# Designing a nanobody against a Shewanella Fis family regulator

This site on a Fis family transcriptional regulator from uncultured Shewanella sp. poses a mixed chemical problem. Aromatic and aliphatic side chains lie among charged helices and exposed backbone, so a binder must cover nonpolar surface while satisfying the polar groups beside it. All structures and outcomes here are computational predictions, with no binding measurements behind them.

Target sequence: MTKTEKKIDKNIREALTLACDEILELVPGFEWLTHQVDFKSVASTLKVSCIFATQIAQTNALYAQYDKQMSQLIQSKLANIGIHLKDIRQICFDNEEQCLAEHGGNWALRLAC

Starting nanobody: QVQLAESGGGLVQPGGSLRLSCSASGGIFRFPYMGWYRQAPGKQRELVASILGRTSGRTNYADSVKGRFTISRDNVEKRVYLEMNNLKPEDTAVYYCNAGDPYDEYWGQGTQVTVSS

A model of the two together, with the target as the first chain:
């Protein structure tokens, strides 16, 4: 990575850490999040994956509309560093139980789609 | 910049106990994977214990330490621990804290554990 790309990635990581800390206080069953990005096209390629402990926790969060609140929070933190996502589908939701059952707990494989 | 810091290493007699601690900064503690590795002189670095998940806490241990070592994660204090009981001379090594997710990985600088009569 170039020096500029390292700075952009650091800013994304810091923004998403702020979002993650707030989501941990707000949303039952949320565990962690991670991001993927192509630095040639940050706004259109940044993908944020939000992981719940269980399928039931993920389903309950959807029913309670926490997915919308999490998406708004993540977009707000990214906007503070000048990143405006092009599509709400760049924020994705998943859970540990299904990753274990379907991919043996291998998140790199599962998140590659 | 160092974002993982180990402490608690030292010299102990066989049969003794130590507790290693790892503190995380710069947002690293949000990562789901936390682990301890060790490296003895002239040997390759090996996994000692890992914990996957912030609350689910799925643990994995090397066969050589099962029943003697316990990994734990304290989300309030933002620390990972390795409780080492019934220590043996073959446990002598530099112990490294490791943290990550599928795309990012960080290592501490290591802490020496020496088990000797």
């Amino acid at each position: 990575m170039t020096k500029t790309e390292k700075k952009i990635d650091k800013n994304i990581r810091e923004a998403l850490t702020l979002a993650c800390d707030e989501i941990l206080e707000l949303v039952p069953g949320f565990e962690w999040l991670t991001h993927q990005v192509d630095f040639k096209s940050v706004a259109s390629t940044l993908k944020v994956s939000c992981i719940f402990a269980t399928q039931i926790a993920q389903t309950n969060a959807l029913y309670a509309q926490y997915d919308k609140q999490m998406s708004q929070l993540i977009q707000s933190k990214l906007a503070n560093i000048g990143i405006h996502l092009k599509d709400i589908r760049q924020i994705c939701f998943d859970n540990e139980e299904q990753c274990l059952a379907e991919h043996g707990g291998n998140w790199a494989l599962r998140l590659a789609c | 910049q160092v974002q993982l810091a180990e402490s608690g290493g030292g010299l102990v007699q066989p049969g003794g106990s130590l507790r290693l601690s790892c503190s995380a900064s710069g947002g690293i503690f949000r990562f789901p994977y936390m682990g301890w590795y060790r490296q003895a002189p002239g040997k390759q670095r090996e996994l000692v214990a890992s914990i996957l998940g912030r609350t689910s806490g799925r643990t994995n241990y090397a066969d050589s330490v099962k029943g003697r070592f316990t990994i734990s994660r304290d989300n309030v204090e933002k620390r990972v621990y390795l409780e080492m009981n019934n220590l043996k001379p073959e446990d002598t090594a530099v112990y490294y804290c490791n943290a990550g997710d599928p795309y990012d990985e960080y290592w501490g600088q290591g802490t020496q554990v020496t088990v000797s009569s």

Numbering runs sequentially along each chain rather than by an antibody scheme, and every mutation is in the binder. Of its three binding loops, CDR1 starts beside target Thr17, Cys20 and Trp32, CDR2 beside target Leu24 and Glu31, and CDR3 across target Thr34, Gln36 and Trp107.

## 1. Arg54 to Leu, Thr55 to Arg, Tyr103 to Trp

With these mutations the variant is a better predicted binder and becomes the parent sequence. The pose shifts. In CDR2, Leu54 keeps the old arginine's contact with target Leu24 and adds Trp32. Arg55 gives up threonine's side-chain hydrogen bond to target Glu31 and bonds to the backbone of Leu24, Val27 and Phe30, a natural role for its many donor groups.

In CDR3, Trp103 trades tyrosine's hydrogen bond to target Gln36 for bonds to Thr34 and the His35 backbone. No single mutation can take the credit.

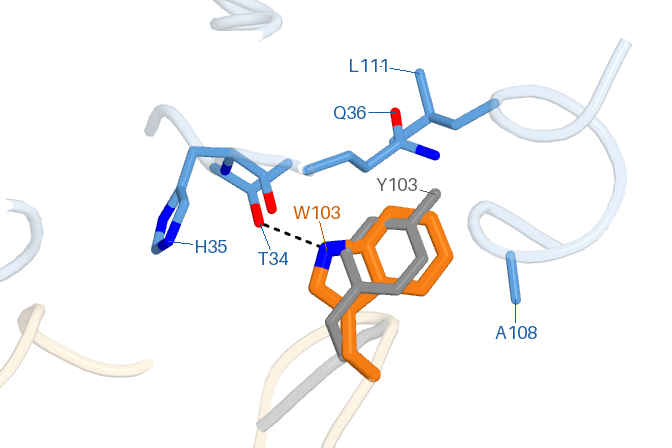
Tyr103 to Trp, with the old side chain gray, the new one orange, and target Thr34, His35, Gln36, Ala108 and Leu111 blue. Each close-up shows one of several predicted models, with close polar atoms joined by dashes; the text counts only contacts that most of the models share.

## 2. Pro102 to Val

Valine at this CDR3 position is predicted to destabilize the complex, so proline stays. Both rest against target Trp32, Trp107 and Ala108, although binder Leu54 loses its side-chain contact with target Glu31. Proline's ring may hold the loop in a shape that valine reproduces less well.

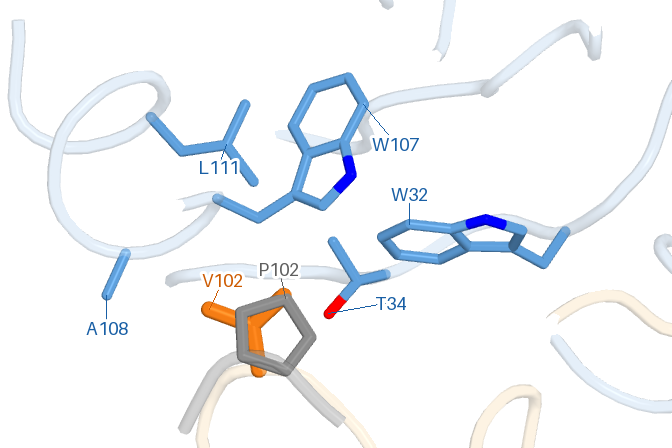
Pro102 to Val beside target Trp32, Trp107 and Ala108.

## 3. Trp103 to Asp

Aspartate leaves the prediction essentially unchanged and is not adopted. Tryptophan's hydrogen bonds and nonpolar contacts give way to a glancing approach to target His35 and Gln36. Gains elsewhere may compensate: binder Leu52 meets target Trp32, and binder Asp101 forms a salt bridge with target Arg13.

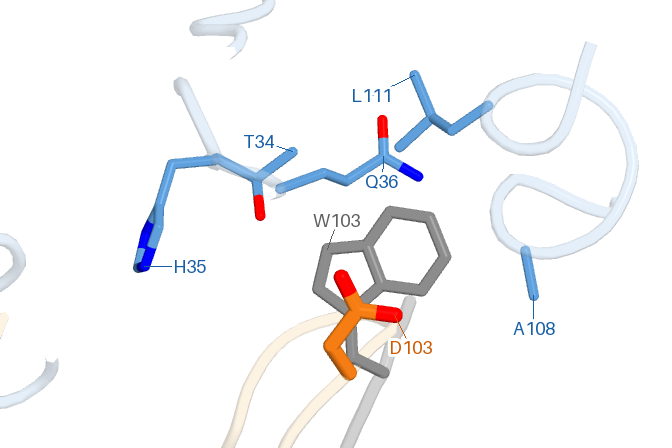
Trp103 to Asp near target Thr34, His35 and Gln36.

## 4. Gly53 to Lys

Lysine in this CDR2 position makes a much poorer predicted binder and is discarded. Glycine only grazes target Glu31, and the variant cannot be placed reliably. Despite the nearby negative charge, the loop may lack room for a side chain or need glycine's backbone freedom.

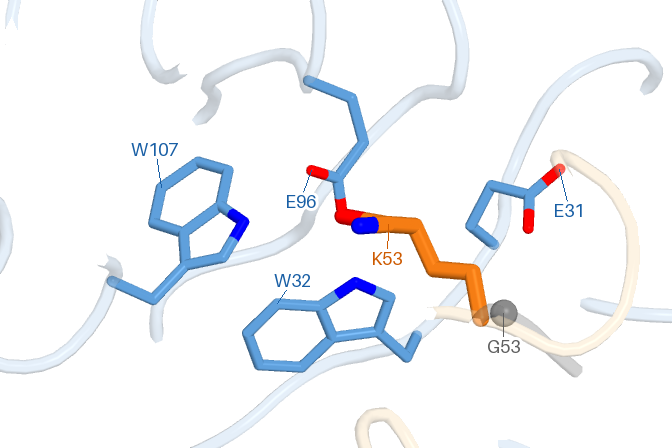
Gly53 to Lys with target Glu31, Trp32, Glu96 and Trp107.

## 5. Pro102 to Leu

The predicted effect of leucine is strongly negative, and the parent sequence stands. Proline nestles against target Trp32 and Trp107, whereas the variant has no dependable binding geometry. Leucine is also nonpolar, so shape is the likelier problem.

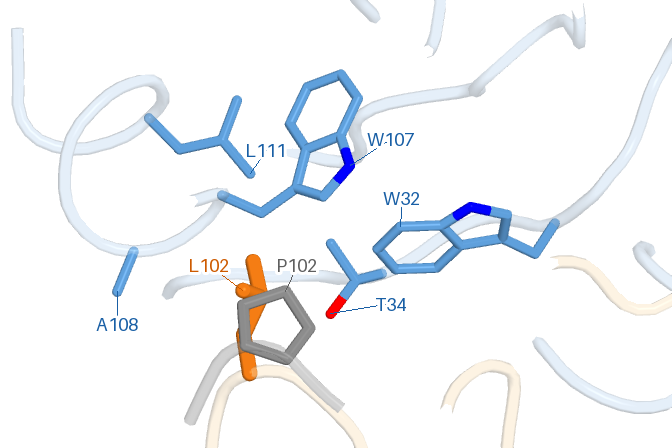
Pro102 to Leu among target Trp32, Thr34 and Trp107.

## 6. Ile28 to Tyr, Pro32 to Met, Leu52 to Arg

The modelled interface deteriorates sharply with these mutations, and none is kept. Locally they look reasonable. In CDR1, Tyr28 lies against target Glu14 and Thr17 where isoleucine made little contact, and Met32 meets target Trp32 as proline did. In CDR2, Arg52 turns a faint contact with target Glu96 into a salt bridge.

However, binder Arg55 and Ser56 lose hydrogen bonds to target Phe30 and Glu31. That disturbance may outweigh the gains, though its source is not isolated.

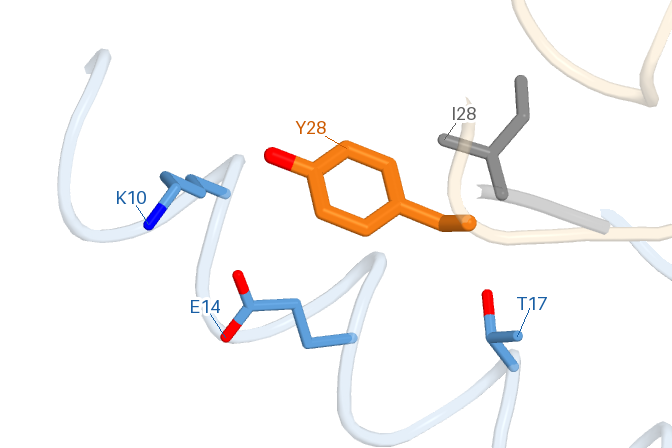
Ile28 to Tyr near target Lys10, Glu14 and Thr17, with the old binder laid onto the new pose.

## 7. Arg30 to Asn

Asparagine in CDR1 is predicted to stabilize the complex and joins the parent sequence. Arg30 has no persistent partner in the preceding parent, while Asn30 sits against target Cys20. Binder Lys78, in the framework, now reaches target Thr17, and binder Asp101 pairs with target Arg13. The shorter side chain may let the nanobody settle against this helix, even though binder Asp104 approaches the like charge of target Asp9.

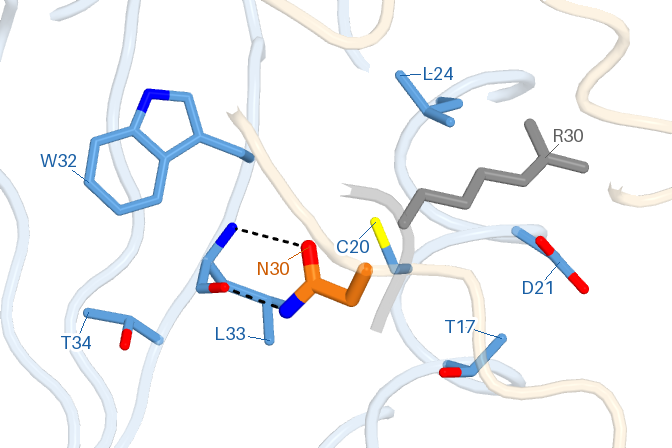
Arg30 to Asn beside target Thr17, Cys20 and Asp21.

## 8. Asn30 to Arg, Arg55 to Thr, Trp103 to Tyr

Restoring these starting residues gives a far poorer predicted binder, so the parent is retained. Arg30 finds hydrogen bonds to target Leu33 and His35, and Tyr103 to target Gln36. But Thr55 lacks arginine's bonds to the target backbone at Leu24, Val27 and Phe30, and binder Ile28 and Lys78 lose helix contacts. Leu54 is still present, so it appears insufficient to sustain the earlier gains alone.

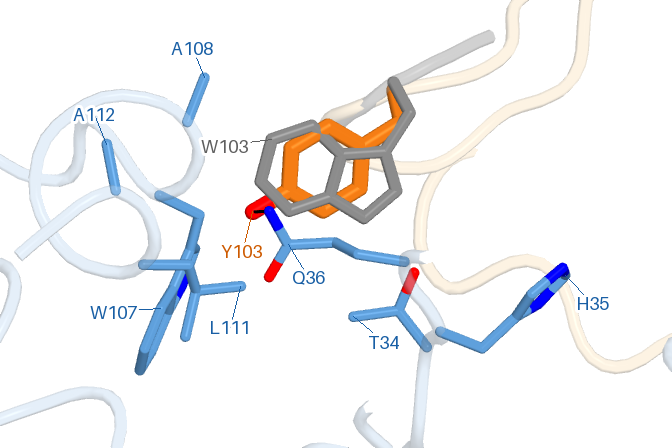
Trp103 to Tyr with target Thr34, Gln36, Trp107 and Leu111.

## 9. Pro102 to Ile

The predicted effect of isoleucine is about neutral, and proline remains. Ile102 preserves the contacts with target Trp32, Trp107 and Ala108 and adds Thr34. It branches near the backbone, unlike leucine, and reaches farther than valine, which may explain its fit. Those two were tried in an earlier parent, however, so the comparison is imperfect.

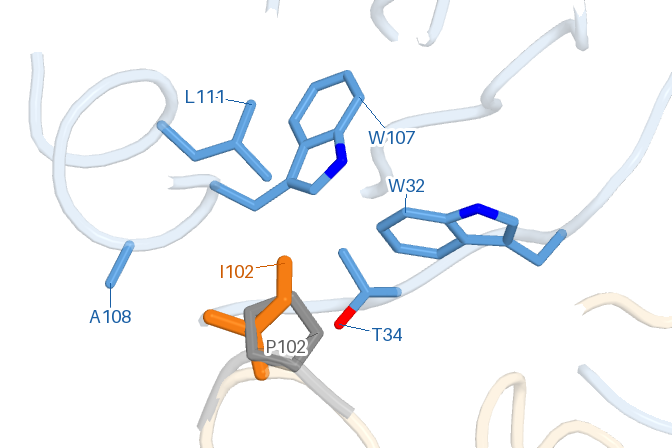
Pro102 to Ile among target Trp32, Thr34, Trp107 and Ala108.

## 10. Trp103 to Tyr

Tyrosine alone makes little predicted difference, and tryptophan is kept. Both rings cover target Gln36, Ala108 and Leu111, with tyrosine hydrogen bonding to Gln36 instead of Thr34 and His35. This suggests that the loss in variant 8 comes mainly from binder position 30, 55 or both.

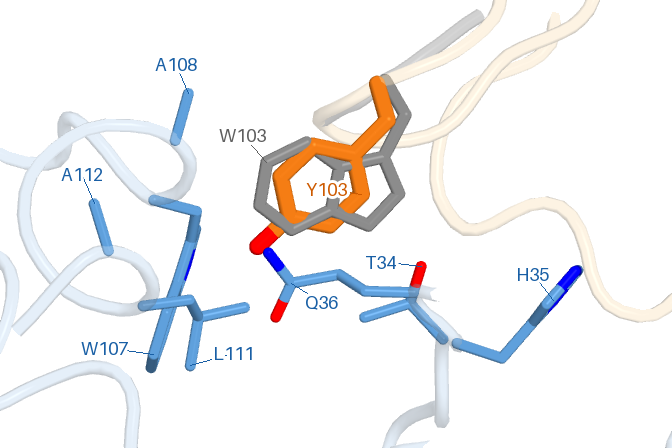
Trp103 to Tyr beside target His35, Gln36, Ala108 and Leu111.

## 11. Pro102 to Glu

Glutamate is predicted to destabilize the complex severely and is rejected. No reliable arrangement emerges. Proline occupies a largely nonpolar patch at target Trp32 and Trp107, where a carboxylate would probably shed water without finding a countercharge.

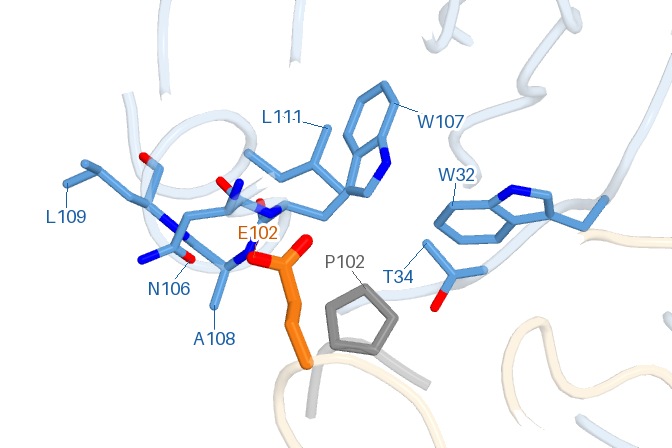
Pro102 to Glu, overlaid on the parent's pose near target Trp32, Trp107 and Ala108.

## 12. Phe29 to Glu

This CDR1 mutation has a large negative predicted effect and is dropped. Phe29 bonds to target Thr17 through its backbone, which glutamate could also do, yet the variant's placement is uncertain. The contacts do not explain this; perhaps the ring supports the loop's own fold.

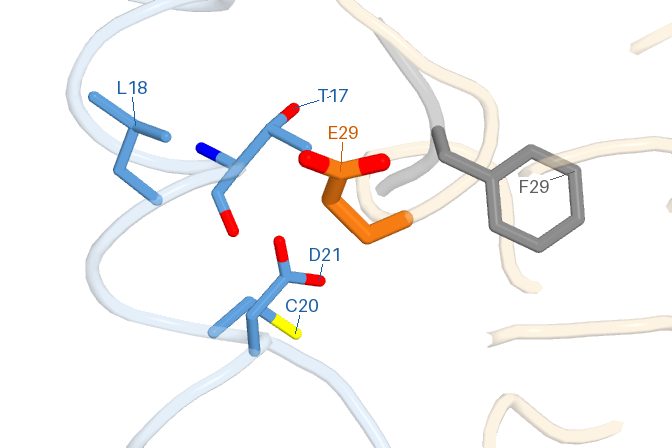
Phe29 to Glu, overlaid on the parent's pose near target Thr17, Cys20 and Asp21.

## 13. Ile28 to Phe, Asn30 to Gly, Tyr106 to Gly

Together these mutations yield a much poorer predicted binder, and the parent stands. In the parent, Ile28 touches target Arg13 and Glu14, Asn30 touches target Cys20, and Tyr106 of CDR3 hydrogen bonds to target Arg13. No replacement holds a lasting contact, the pose moves, and binder Lys78 loses its salt bridge to target Asp21. The hold on this helix seems to loosen as a whole.

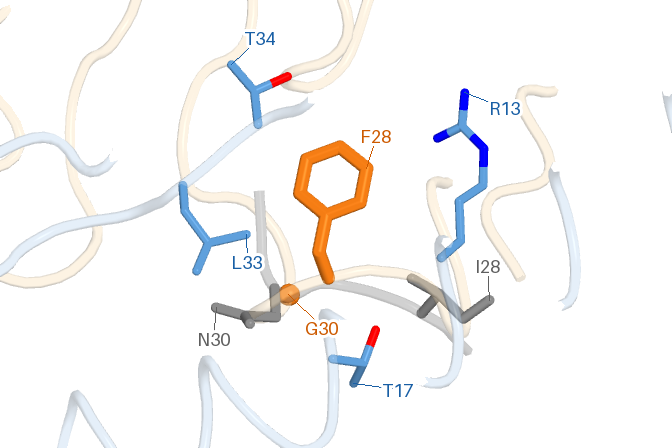
Asn30 to Gly and Ile28 to Phe near target Arg13, Thr17, Leu33 and Thr34, with the old binder laid onto the new pose.

## 14. Gly26 to Trp, Ile28 to Asn, Leu54 to Tyr

The modelled interface deteriorates greatly under this combination, which is set aside. The variant has no trustworthy pose to inspect. Added bulk at 26, lost nonpolar character at 28, or crowding where Leu54 met target Leu24 and Trp32 could each contribute.

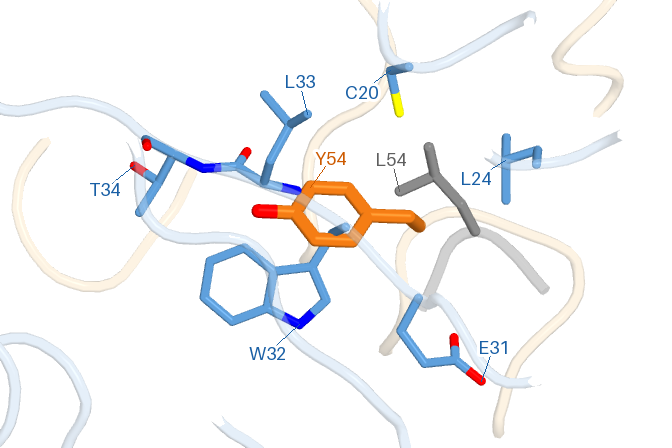
Leu54 to Tyr, overlaid on the parent's pose near target Leu24, Glu31 and Trp32.

## 15. Asp101 to Ser

Serine in CDR3 gives a poorer predicted binder, so aspartate stays. The salt bridge to target Arg13 disappears, and serine merely brushes target Thr34. The lost charge pairing is the likely cost.

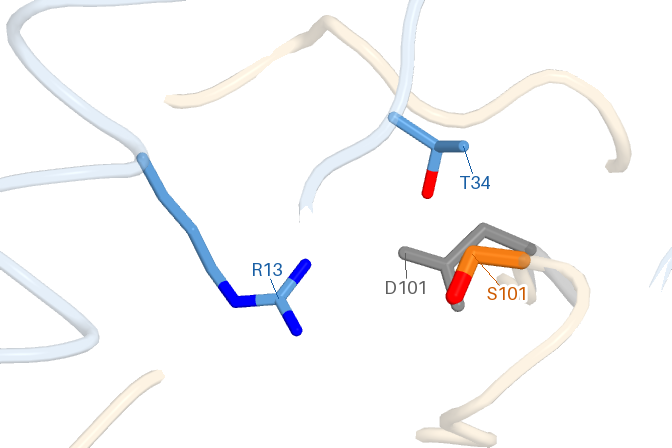
Asp101 to Ser with target Arg13 and Thr34.

## 16. Gly26 to Ser

With serine in CDR1, predicted binding stays about level and the parent is unchanged. Ser26 hydrogen bonds to target Lys10 and Glu14, which glycine scarcely reaches. Such bonds may gain little over those the same groups make with water.

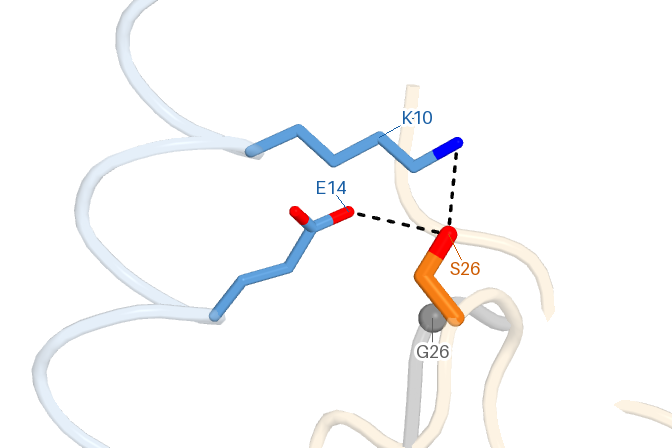
Gly26 to Ser beside target Lys10 and Glu14.

## 17. Gly53 to Leu

Leucine is predicted to destabilize the complex greatly and is not retained. As with lysine, replacing the glycine near target Glu31 leaves the binding mode unresolved. Charged and nonpolar side chains fare alike, pointing to a limit of space or backbone geometry.

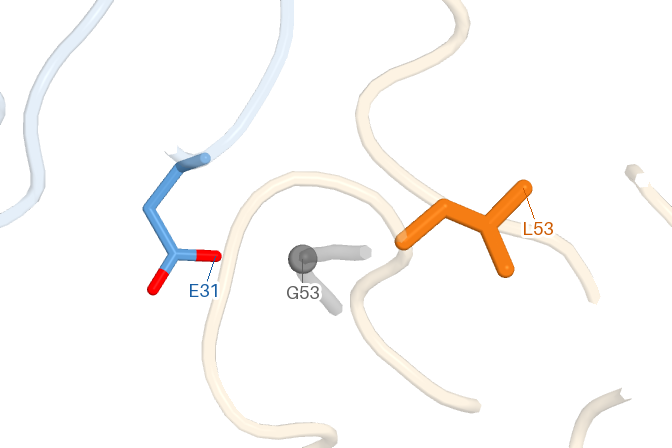
Gly53 to Leu, overlaid on the parent's pose near target Glu31.

## 18. Gly100 to Glu

The predicted effect of glutamate in CDR3 is positive, and this variant becomes the parent sequence. Neither residue contacts the target consistently, so the contacts offer no explanation. Replacing a flexible glycine might steady the loop leading to binder Pro102.

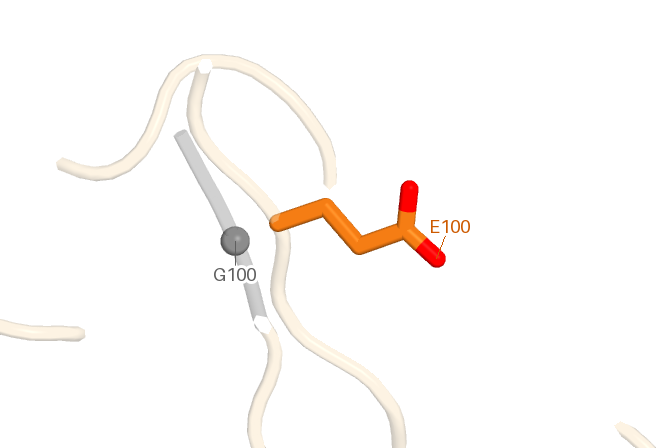
Gly100 to Glu, with no target residue close enough to be drawn.

## 19. Ile28 to Asp

Aspartate in CDR1 makes a far poorer predicted binder, and isoleucine is kept. Ile28 only skims target Arg13 in this parent, yet the variant cannot be positioned with confidence. The carboxylate may be repelled by target Glu14, or the loop may need a nonpolar residue for its own structure.

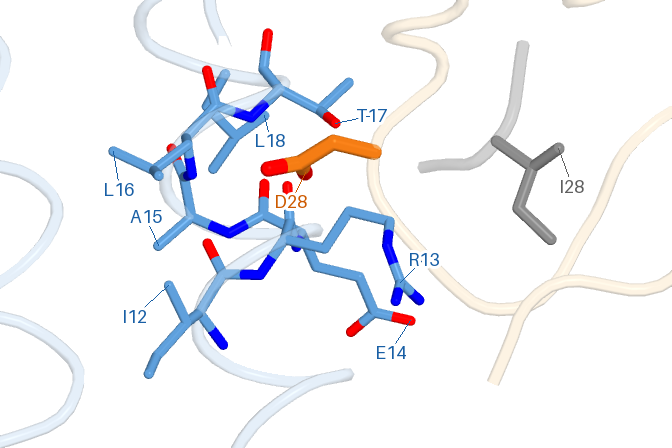
Ile28 to Asp, overlaid on the parent's pose near target Arg13, Glu14 and Thr17.

## What this target wants from a binder

The best design is variant 18, a far better predicted binder than the start, with a confidently modelled interface. It carries Arg30 to Asn, Arg54 to Leu, Thr55 to Arg, Gly100 to Glu and Tyr103 to Trp.

Final sequence: QVQLAESGGGLVQPGGSLRLSCSASGGIFNFPYMGWYRQAPGKQRELVASILGLRSGRTNYADSVKGRFTISRDNVEKRVYLEMNNLKPEDTAVYYCNAEDPWDEYWGQGTQVTVSS

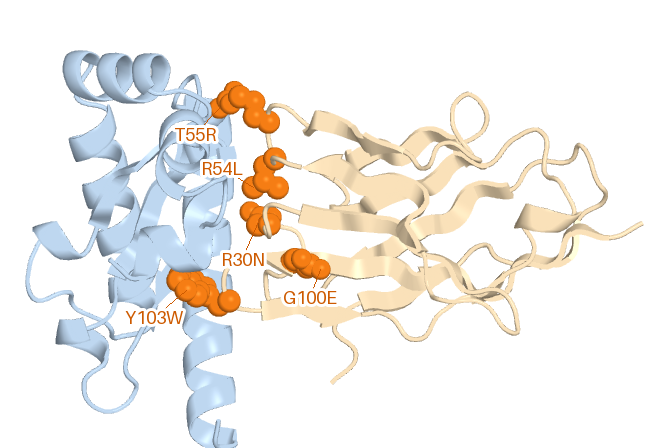
The final complex, with the target pale blue, the binder pale orange and side chains that differ from the start as orange spheres.

The predictions favor compact nonpolar side chains around target Trp32, supplied by binder Pro32, Leu54 and Pro102. Position 102 is selective, with only isoleucine matching proline among those tried. Position 103 is more forgiving: tryptophan makes extensive contacts, but tyrosine and aspartate fare similarly.

Around this center, the favored design is polar. Binder Arg55 bonds to the target backbone, Ser56 to target Glu31, and Asn30 and framework Lys78 to target Asp21. The models also prefer glutamate to glycine at 100 and aspartate to serine at 101, although neither has a steady partner in the final complex.

The predictions argue against large side chains at binder Gly53, leucine or valine at 102, and acidic residues at 28, 29 or 102. They favor preserving residues that may shape the loops, since added contacts alone do not reliably improve the modelled complex.